Mutational analysis of a minibinder against protein transport protein S31

The target was protein transport protein S31 from Mortierellaceae, possibly a single domain of it, with the sequence: MGAVPSGMPQVLQQRPMTPAAPPTPPEPAKSRHPAGDRTHIPAAHKLIYTVLANELAIARQYAPPAAKRPLDDAEKKLNVLFDMLNNEEVSGPVVEQMLLLAQALQAKNYNTAYQIHLELHSTRTNEVSNWMTGVKRLIVDNAKIQQ

The starting design was a minibinder of 65 residues: LLEFLKRIKAAINRILFRLVAKQDDEEANGGDSEESKRNKRIIKILTRILIALFRIIRRLQKASQ

Structure prediction before any mutation:
Amino acid sequence: MGAVPSGMPQVLQQRPMTPAAPPTPPEPAKSRHPAGDRTHIPAAHKLIYTVLANELAIARQYAPPAAKRPLDDAEKKLNVLFDMLNNEEVSGPVVEQMLLLAQALQAKNYNTAYQIHLELHSTRTNEVSNWMTGVKRLIVDNAKIQQ
Amino acid sequence: LLEFLKRIKAAINRILFRLVAKQDDEEANGGDSEESKRNKRIIKILTRILIALFRIIRRLQKASQ
Repeated sequence: MGAVPSGMPQVLQQRPMTPAAPPTPPEPAKSRHPAGDRTHIPAAHKLIYTVLANELAIARQYAPPAAKRPLDDAEKKLNVLFDMLNNEEVSGPVVEQMLLLAQALQAKNYNTAYQIHLELHSTRTNEVSNWMTGVKRLIVDNAKIQQ
Repeated sequence: LLEFLKRIKAAINRILFRLVAKQDDEEANGGDSEESKRNKRIIKILTRILIALFRIIRRLQKASQ
């Protein structure tokens, strides 16, 4: 009777380490996630990312050849915002206004989106100047599609 | 007063955004004409007016609390 009594093979639950995995473990609180990572955007802020990424995709789909450089620049600016969202580096007041801007874009209310961006750019200049012109590009380009 | 200024703000924003979109189309199709340079200047002026109007409306809203 060679019945093995252990129905709890906890040693067999050891998973091998991921072979050849890149070094990705983030440090808590003080490490930045790598550029391009979008997996750490807080759920409450994801609407900003998903709406603007979709607006960029629409803008690229309808872009004439002359618009490609401005859209490449806009994408670089948006990636700054997305990296900041992914690292929780956007202030609460700016996040609140950007959620309203994203909702305006979803409703195709480009006049409201333009007004919100202008108010943010005039009141929070130092915080938003690195990326807001990318948002402005999408508002302007995609409003033309709806005309 | 406040509602009047809000109406003016909305009207200026609508005019400004229409001109911004028009100017952007003209730059894509033709580059830097004299009309394009004038439109950029008008856009800059309307933007400054709209920002000033936003600040005035915000002050009046706070004063009415």

The site lay on helical stretches of the target, from Tyr110 to Thr123 and from Arg137 to Lys144. The binder's first helix ran past target Asn111, Tyr114 and Gln115 and brought two aspartates toward Arg137 and Lys144, while its second helix rested against Leu118, Glu119 and Ser122. All structures and outcomes were computed, and none was measured experimentally. Each mutant was made from, and compared with, the best design up to that point, called the running best.

(1) Mutation of threonine 47 to isoleucine gave a mutant predicted to fall far short of the running best. In the second helix, Thr47 had packed against target Leu118, whereas the mutant could not be docked with confidence. Isoleucine would ordinarily suit a leucine neighbour, so its extra bulk or its lack of a hydroxyl may have been responsible.

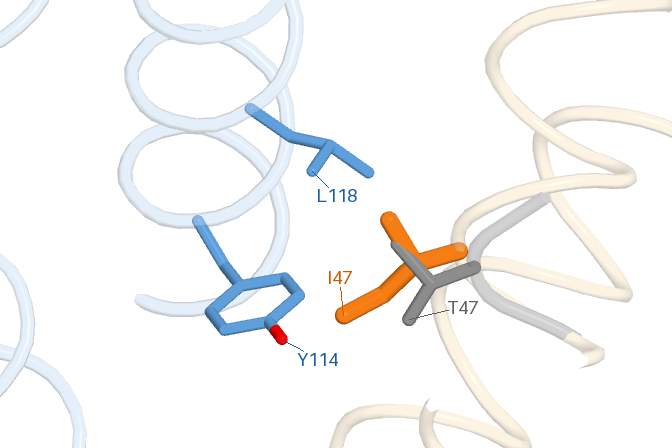
Threonine 47 to isoleucine, overlaid on the earlier pose, with the old side chain in gray, the new one in orange and target Tyr114 and Leu118 in blue. Only one of the repeated predictions is pictured each time, with dashes for its possible hydrogen bonds; the text counts only contacts that most of the models share.

(2) Judged against the running best, arginine 55 to phenylalanine conferred improved predicted binding. Arg55, in the second helix, had only grazed target Ser122, but Phe55 packed against Thr123. A rigid ring probably covered the threonine's methyl group better than a flexible, charged chain could. The mutation was carried forward.

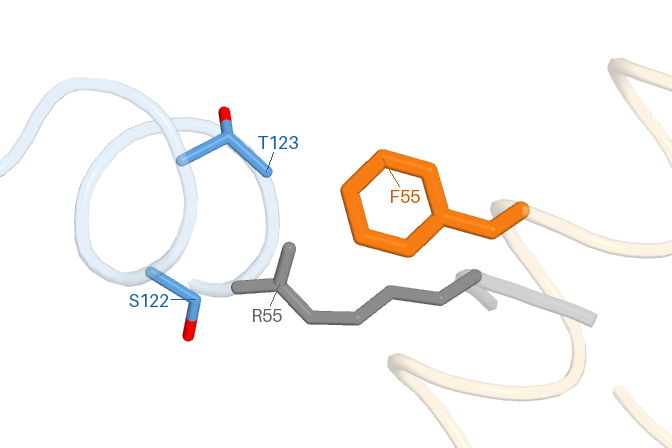
Arginine 55 to phenylalanine, shown with target Ser122 and Thr123.

(3) The computed affinity conferred by valine 20 to glycine trailed that of the running best by a wide margin. Val20, in the first helix, had leaned on target Tyr114, and without it no reliable binding mode emerged. Glycine offers no side chain to an aromatic ring and also tends to destabilize helices, so either effect could have contributed.

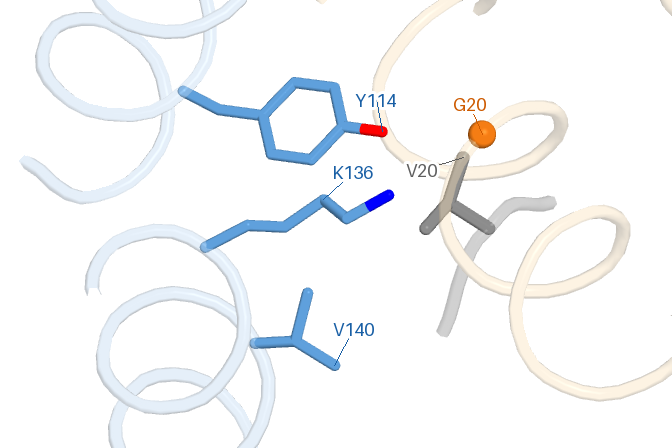
Valine 20 to glycine, shown with target Tyr114, Lys136 and Val140.

(4) Changing phenylalanine 17 to glutamine produced much weaker modelled binding. From the first helix, Phe17 had reached Tyr110, Asn111, Tyr114, Ile139, Val140 and Ala143, joining both stretches of the target site. The placement of the mutant was uncertain. A polar amide was presumably a poor substitute for a ring in this largely hydrophobic pocket.

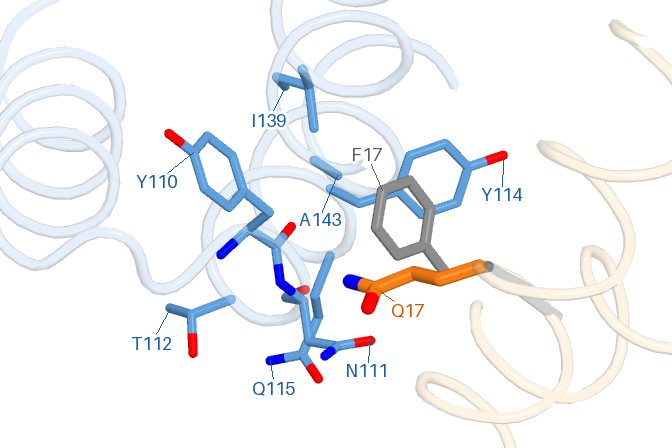
Phenylalanine 17 to glutamine, overlaid on the earlier pose, with target residues including Tyr110, Tyr114, Ile139 and Ala143.

(5) In the model, phenylalanine 17 to glutamate appeared to leave the binder far worse at binding the target. The ring's packing gave way to a complex with no dependable geometry. Burying a carboxylate beside target Ile139 and Val140 would be costly, although the result with neutral glutamine suggested that charge was not the whole explanation.

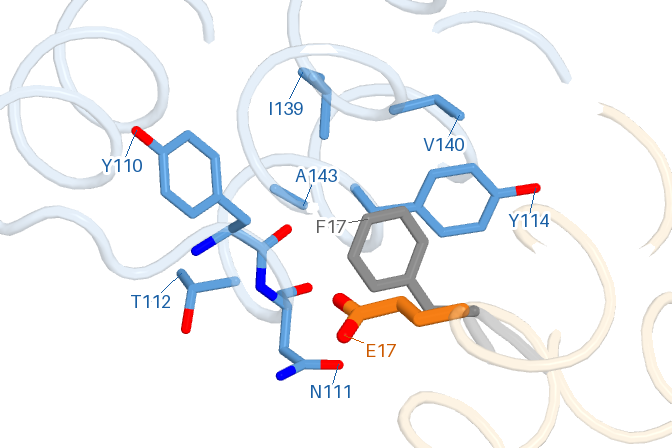
Phenylalanine 17 to glutamate, superimposed on the earlier pose, with target residues including Tyr114, Ile139 and Val140.

(6) Phenylalanine 17 to glycine was predicted to disfavor complex formation strongly. Again the binder could not be positioned reliably. Glycine brought no polar side chain into the pocket formed by the target's tyrosines and aliphatic residues, which pointed to loss of the ring as the common cause, perhaps compounded here by a more flexible helix.

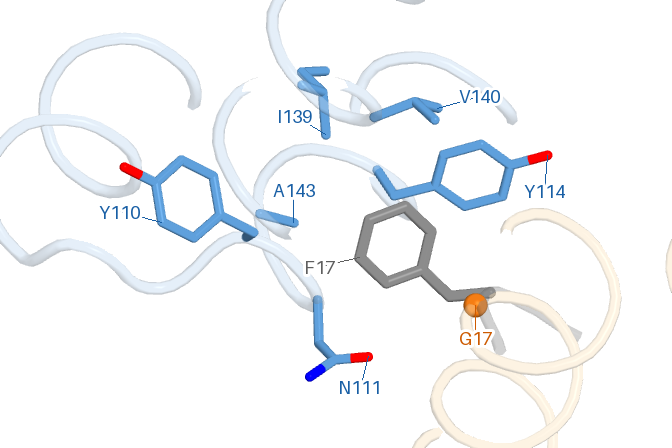
Phenylalanine 17 to glycine, overlaid on the earlier pose, with target Tyr110, Asn111, Tyr114, Ile139, Val140 and Ala143.

(7) The mutant carrying leucine 16 to phenylalanine greatly underperformed the running best in the predictions. Leu16, in the first helix, had packed against target Tyr114, but no trustworthy complex was obtained with Phe16. Although aromatic rings often pair well, this tyrosine was already flanked by binder Phe17 and Val20, and there may have been no room for a larger side chain.

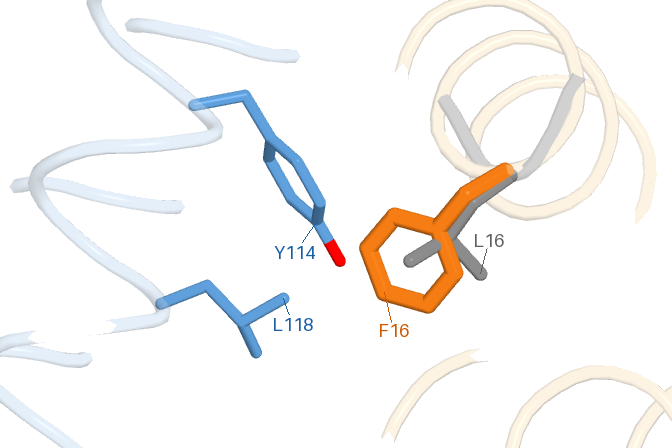
Leucine 16 to phenylalanine, laid over the earlier pose, with target Tyr114 and Leu118.

(8) Relative to the running best, asparagine 13 to histidine conferred sharply diminished predicted binding. Asn13, in the first helix, had formed a hydrogen bond to the backbone of target Asn111 and packed against Gln115. The mutant's orientation was left unresolved. A backbone partner has little freedom to adjust, and the bulkier imidazole probably could not reproduce the geometry of the amide.

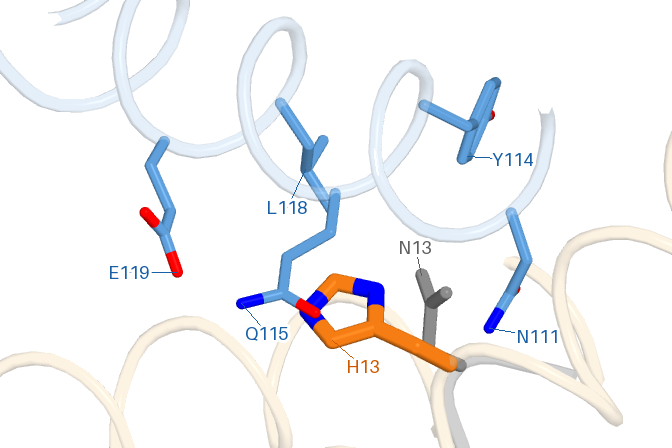
Asparagine 13 to histidine, shown with target Asn111, Tyr114, Gln115, Leu118 and Glu119.

(9) With phenylalanine 54 changed to leucine, the expected affinity lay far below that of the running best. Both side chains packed against target Glu119 from the second helix, so the contacts alone did not explain the result. The broad face of the ring may have covered the glutamate's methylene groups more fully.

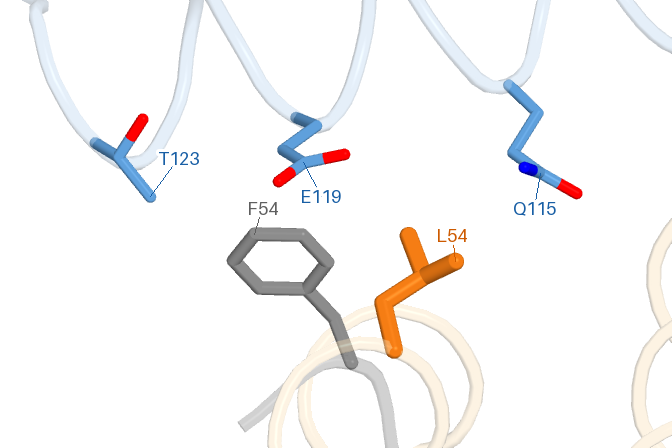
Phenylalanine 54 to leucine, shown with target Gln115, Glu119 and Thr123.

(10) Arginine 58 to lysine produced tighter modelled binding. Neither side chain made a persistent contact with the target from this position in the second helix, and the positive charge was conserved. Elsewhere, binder Lys9 ceased to pack against target Gln115. The contacts offered no explanation for the gain, but the mutation joined Phe55 in the running best.

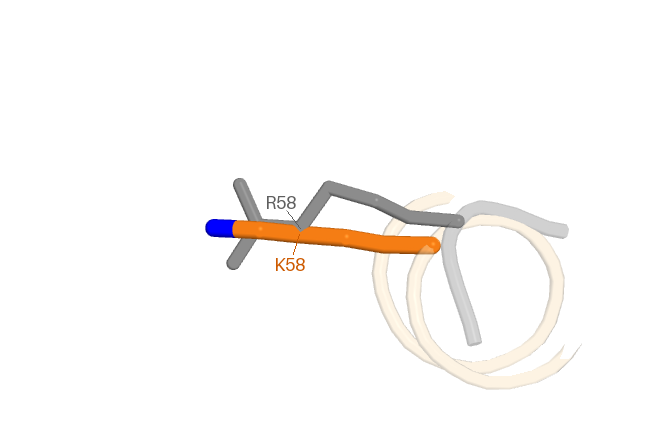
Arginine 58 to lysine, with no target residue near enough to be drawn.

(11) According to the model, phenylalanine 54 to threonine left the binder much worse at binding the target. In the running best, Phe54 now packed against both Glu119 and Thr123 of the target, whereas Thr54 merely brushed Glu119. Binder Phe55 also lost its contact with Thr123, and binder Asn13 its packing against Gln115. These wider losses suggested that the large ring helped to seat the binder as a whole.

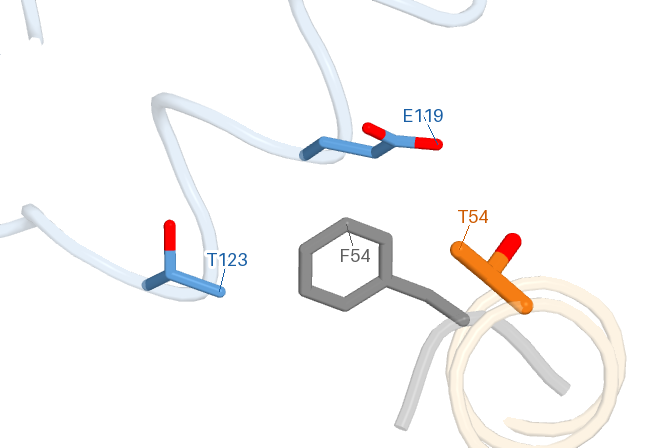
Phenylalanine 54 to threonine, shown with target Glu119 and Thr123.

(12) Alanine 10 to aspartate was computed to disfavor complex formation markedly. Ala10, in the first helix, had made no lasting contact with the target, while Asp10 gained a hydrogen bond to target Gln115. That bond did not account for the outcome. It may have been outweighed by the cost of stripping water from a carboxylate, or by aspartate's lower helix propensity.

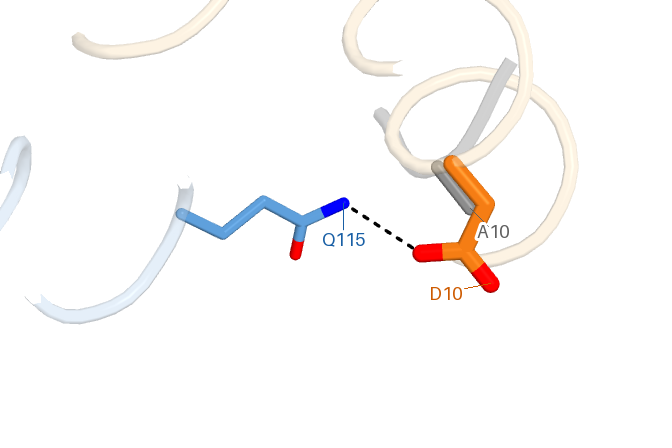
Alanine 10 to aspartate, shown with target Gln115.

(13) The mutant carrying lysine 9 to arginine was predicted to outperform the running best. At this stage Lys9, in the first helix, formed a salt bridge with target Glu119. Arg9 preserved that bridge and also packed against target Gln115, restoring a contact seen in the starting design. Its longer side chain and flat guanidinium group probably let it engage both residues at once. The mutation was retained alongside Phe55 and Lys58.

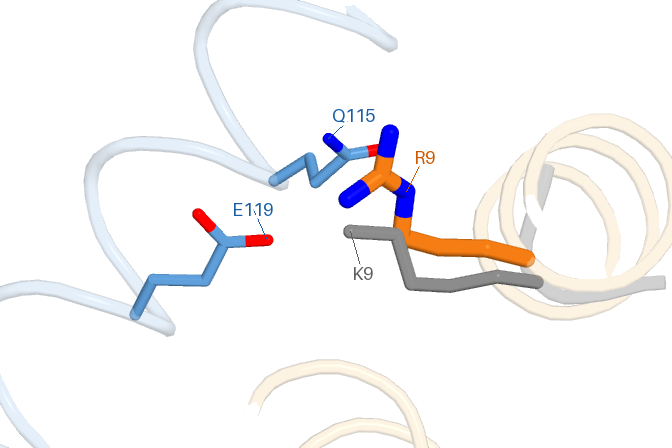
Lysine 9 to arginine, shown with target Gln115 and Glu119.

(14) Compared with the running best, aspartate 25 to glutamate conferred greatly reduced predicted binding. Asp25, in the first helix, had formed a salt bridge with target Lys144, but the mutant yielded no convincing bound arrangement. Since the charge was unchanged, the extra methylene may have displaced the carboxylate, although the contacts did not reveal why so small a change had so large an effect.

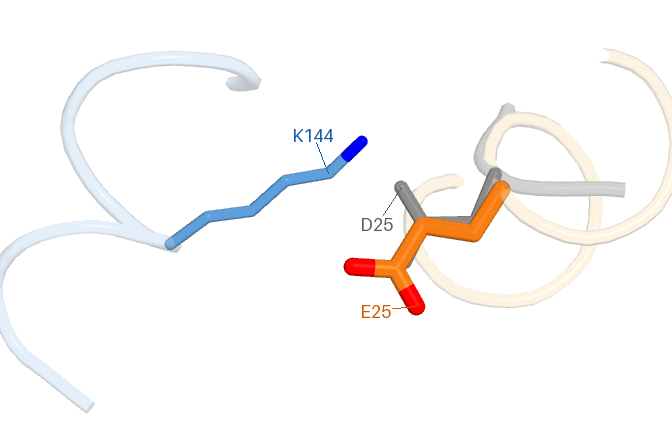
Aspartate 25 to glutamate, overlaid on the earlier pose, with target Lys144.

(15) When phenylalanine 54 to leucine was tried in the background that now included Arg9 and Lys58, the computed affinity trailed far behind that of the running best. Leu54 kept the contact with target Glu119 but not that with Thr123, and binder Phe55 lost Thr123 as well. Together with the earlier mutants at this position, this implied that hydrophobicity was insufficient without the size or shape of the ring.

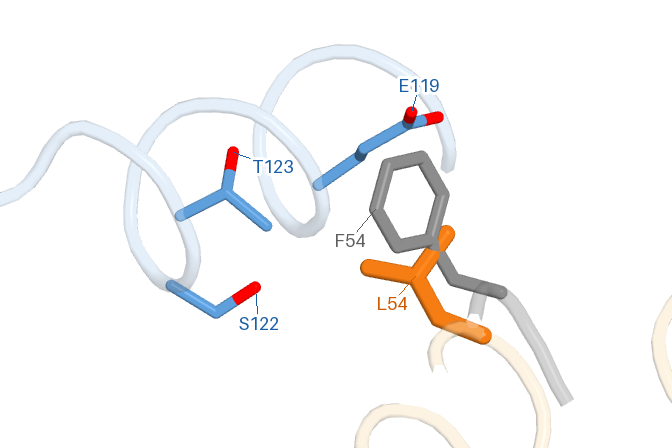
Phenylalanine 54 to leucine, shown with target Glu119, Ser122 and Thr123.

(16) Phenylalanine 17 to alanine resulted in far weaker predicted binding. A methyl group could not span the pocket from target Tyr110 to Ala143 as the ring had, and the mutant found no well-defined position. Because alanine is nonpolar and favors helices, the result strengthened the inference that every replacement tried here had suffered from the loss of a large hydrophobic side chain.

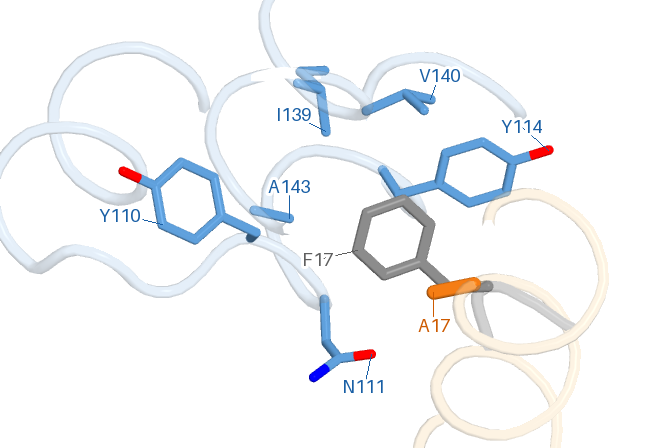
Phenylalanine 17 to alanine, superimposed on the earlier pose, with target Tyr110, Asn111, Tyr114, Ile139, Val140 and Ala143.

(17) In the model, arginine 9 to asparagine appeared to leave the binder far less able to bind the target. Arg9 had packed against target Gln115 and paired with Glu119, whereas the short, neutral Asn9 lost the salt bridge and scarcely reached Gln115. The order of arginine, then lysine, then asparagine was consistent with a need for both length and positive charge.

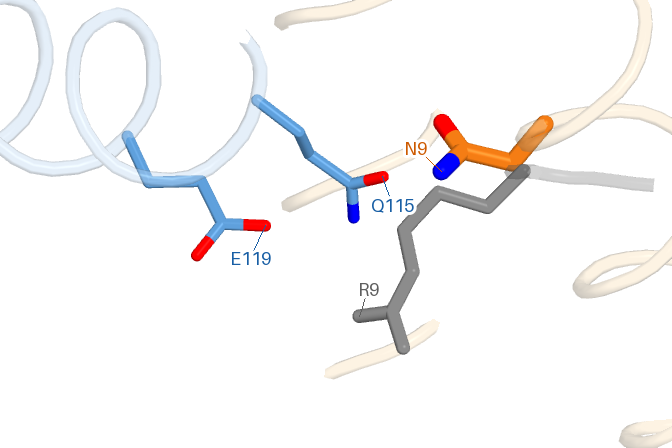
Arginine 9 to asparagine, shown with target Gln115 and Glu119.

The best design overall combined lysine 9 to arginine, arginine 55 to phenylalanine and arginine 58 to lysine. Its interface was modelled with confidence, and it was predicted to bind far better than the starting design. Its sequence was: LLEFLKRIRAAINRILFRLVAKQDDEEANGGDSEESKRNKRIIKILTRILIALFFIIKRLQKASQ

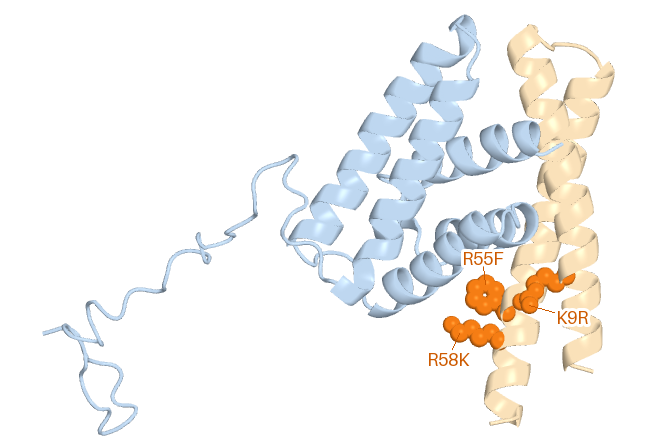
The final complex, with the target in pale blue, the binder in pale orange and the side chains that differ from the start as orange spheres.

Taken together, the predictions favored a binder anchored by a large hydrophobic side chain, Phe17, in the pocket lined by target Tyr110, Tyr114, Ile139, Val140 and Ala143, with the aliphatic Leu16 and Val20 against Tyr114. On the second helix they favored aromatic rings at positions 54 and 55, covering target Glu119 and Thr123, and threonine over isoleucine at position 47, beside Leu118. Binder Leu50 and Ile51 packed against target Leu118 and Ser122 but were not varied.

Among the polar positions, the predictions favored a long, positive side chain at position 9, preferably arginine, for target Gln115 and Glu119, the compact amide of Asn13 for the backbone of Asn111, and the short carboxylate of Asp25 for Lys144. Binder Asp24 formed salt bridges with target Arg137 and Lys144 despite lying near the like-charged Asp141, but was also untested. Lysine was preferred to arginine at position 58 for no evident structural reason. The changes to avoid, on these predictions, were smaller or polar replacements at positions 17 and 54, removal of the side chain at 20, added bulk or length at 13, 16, 25 and 47, a short neutral residue at 9, and aspartate at 10.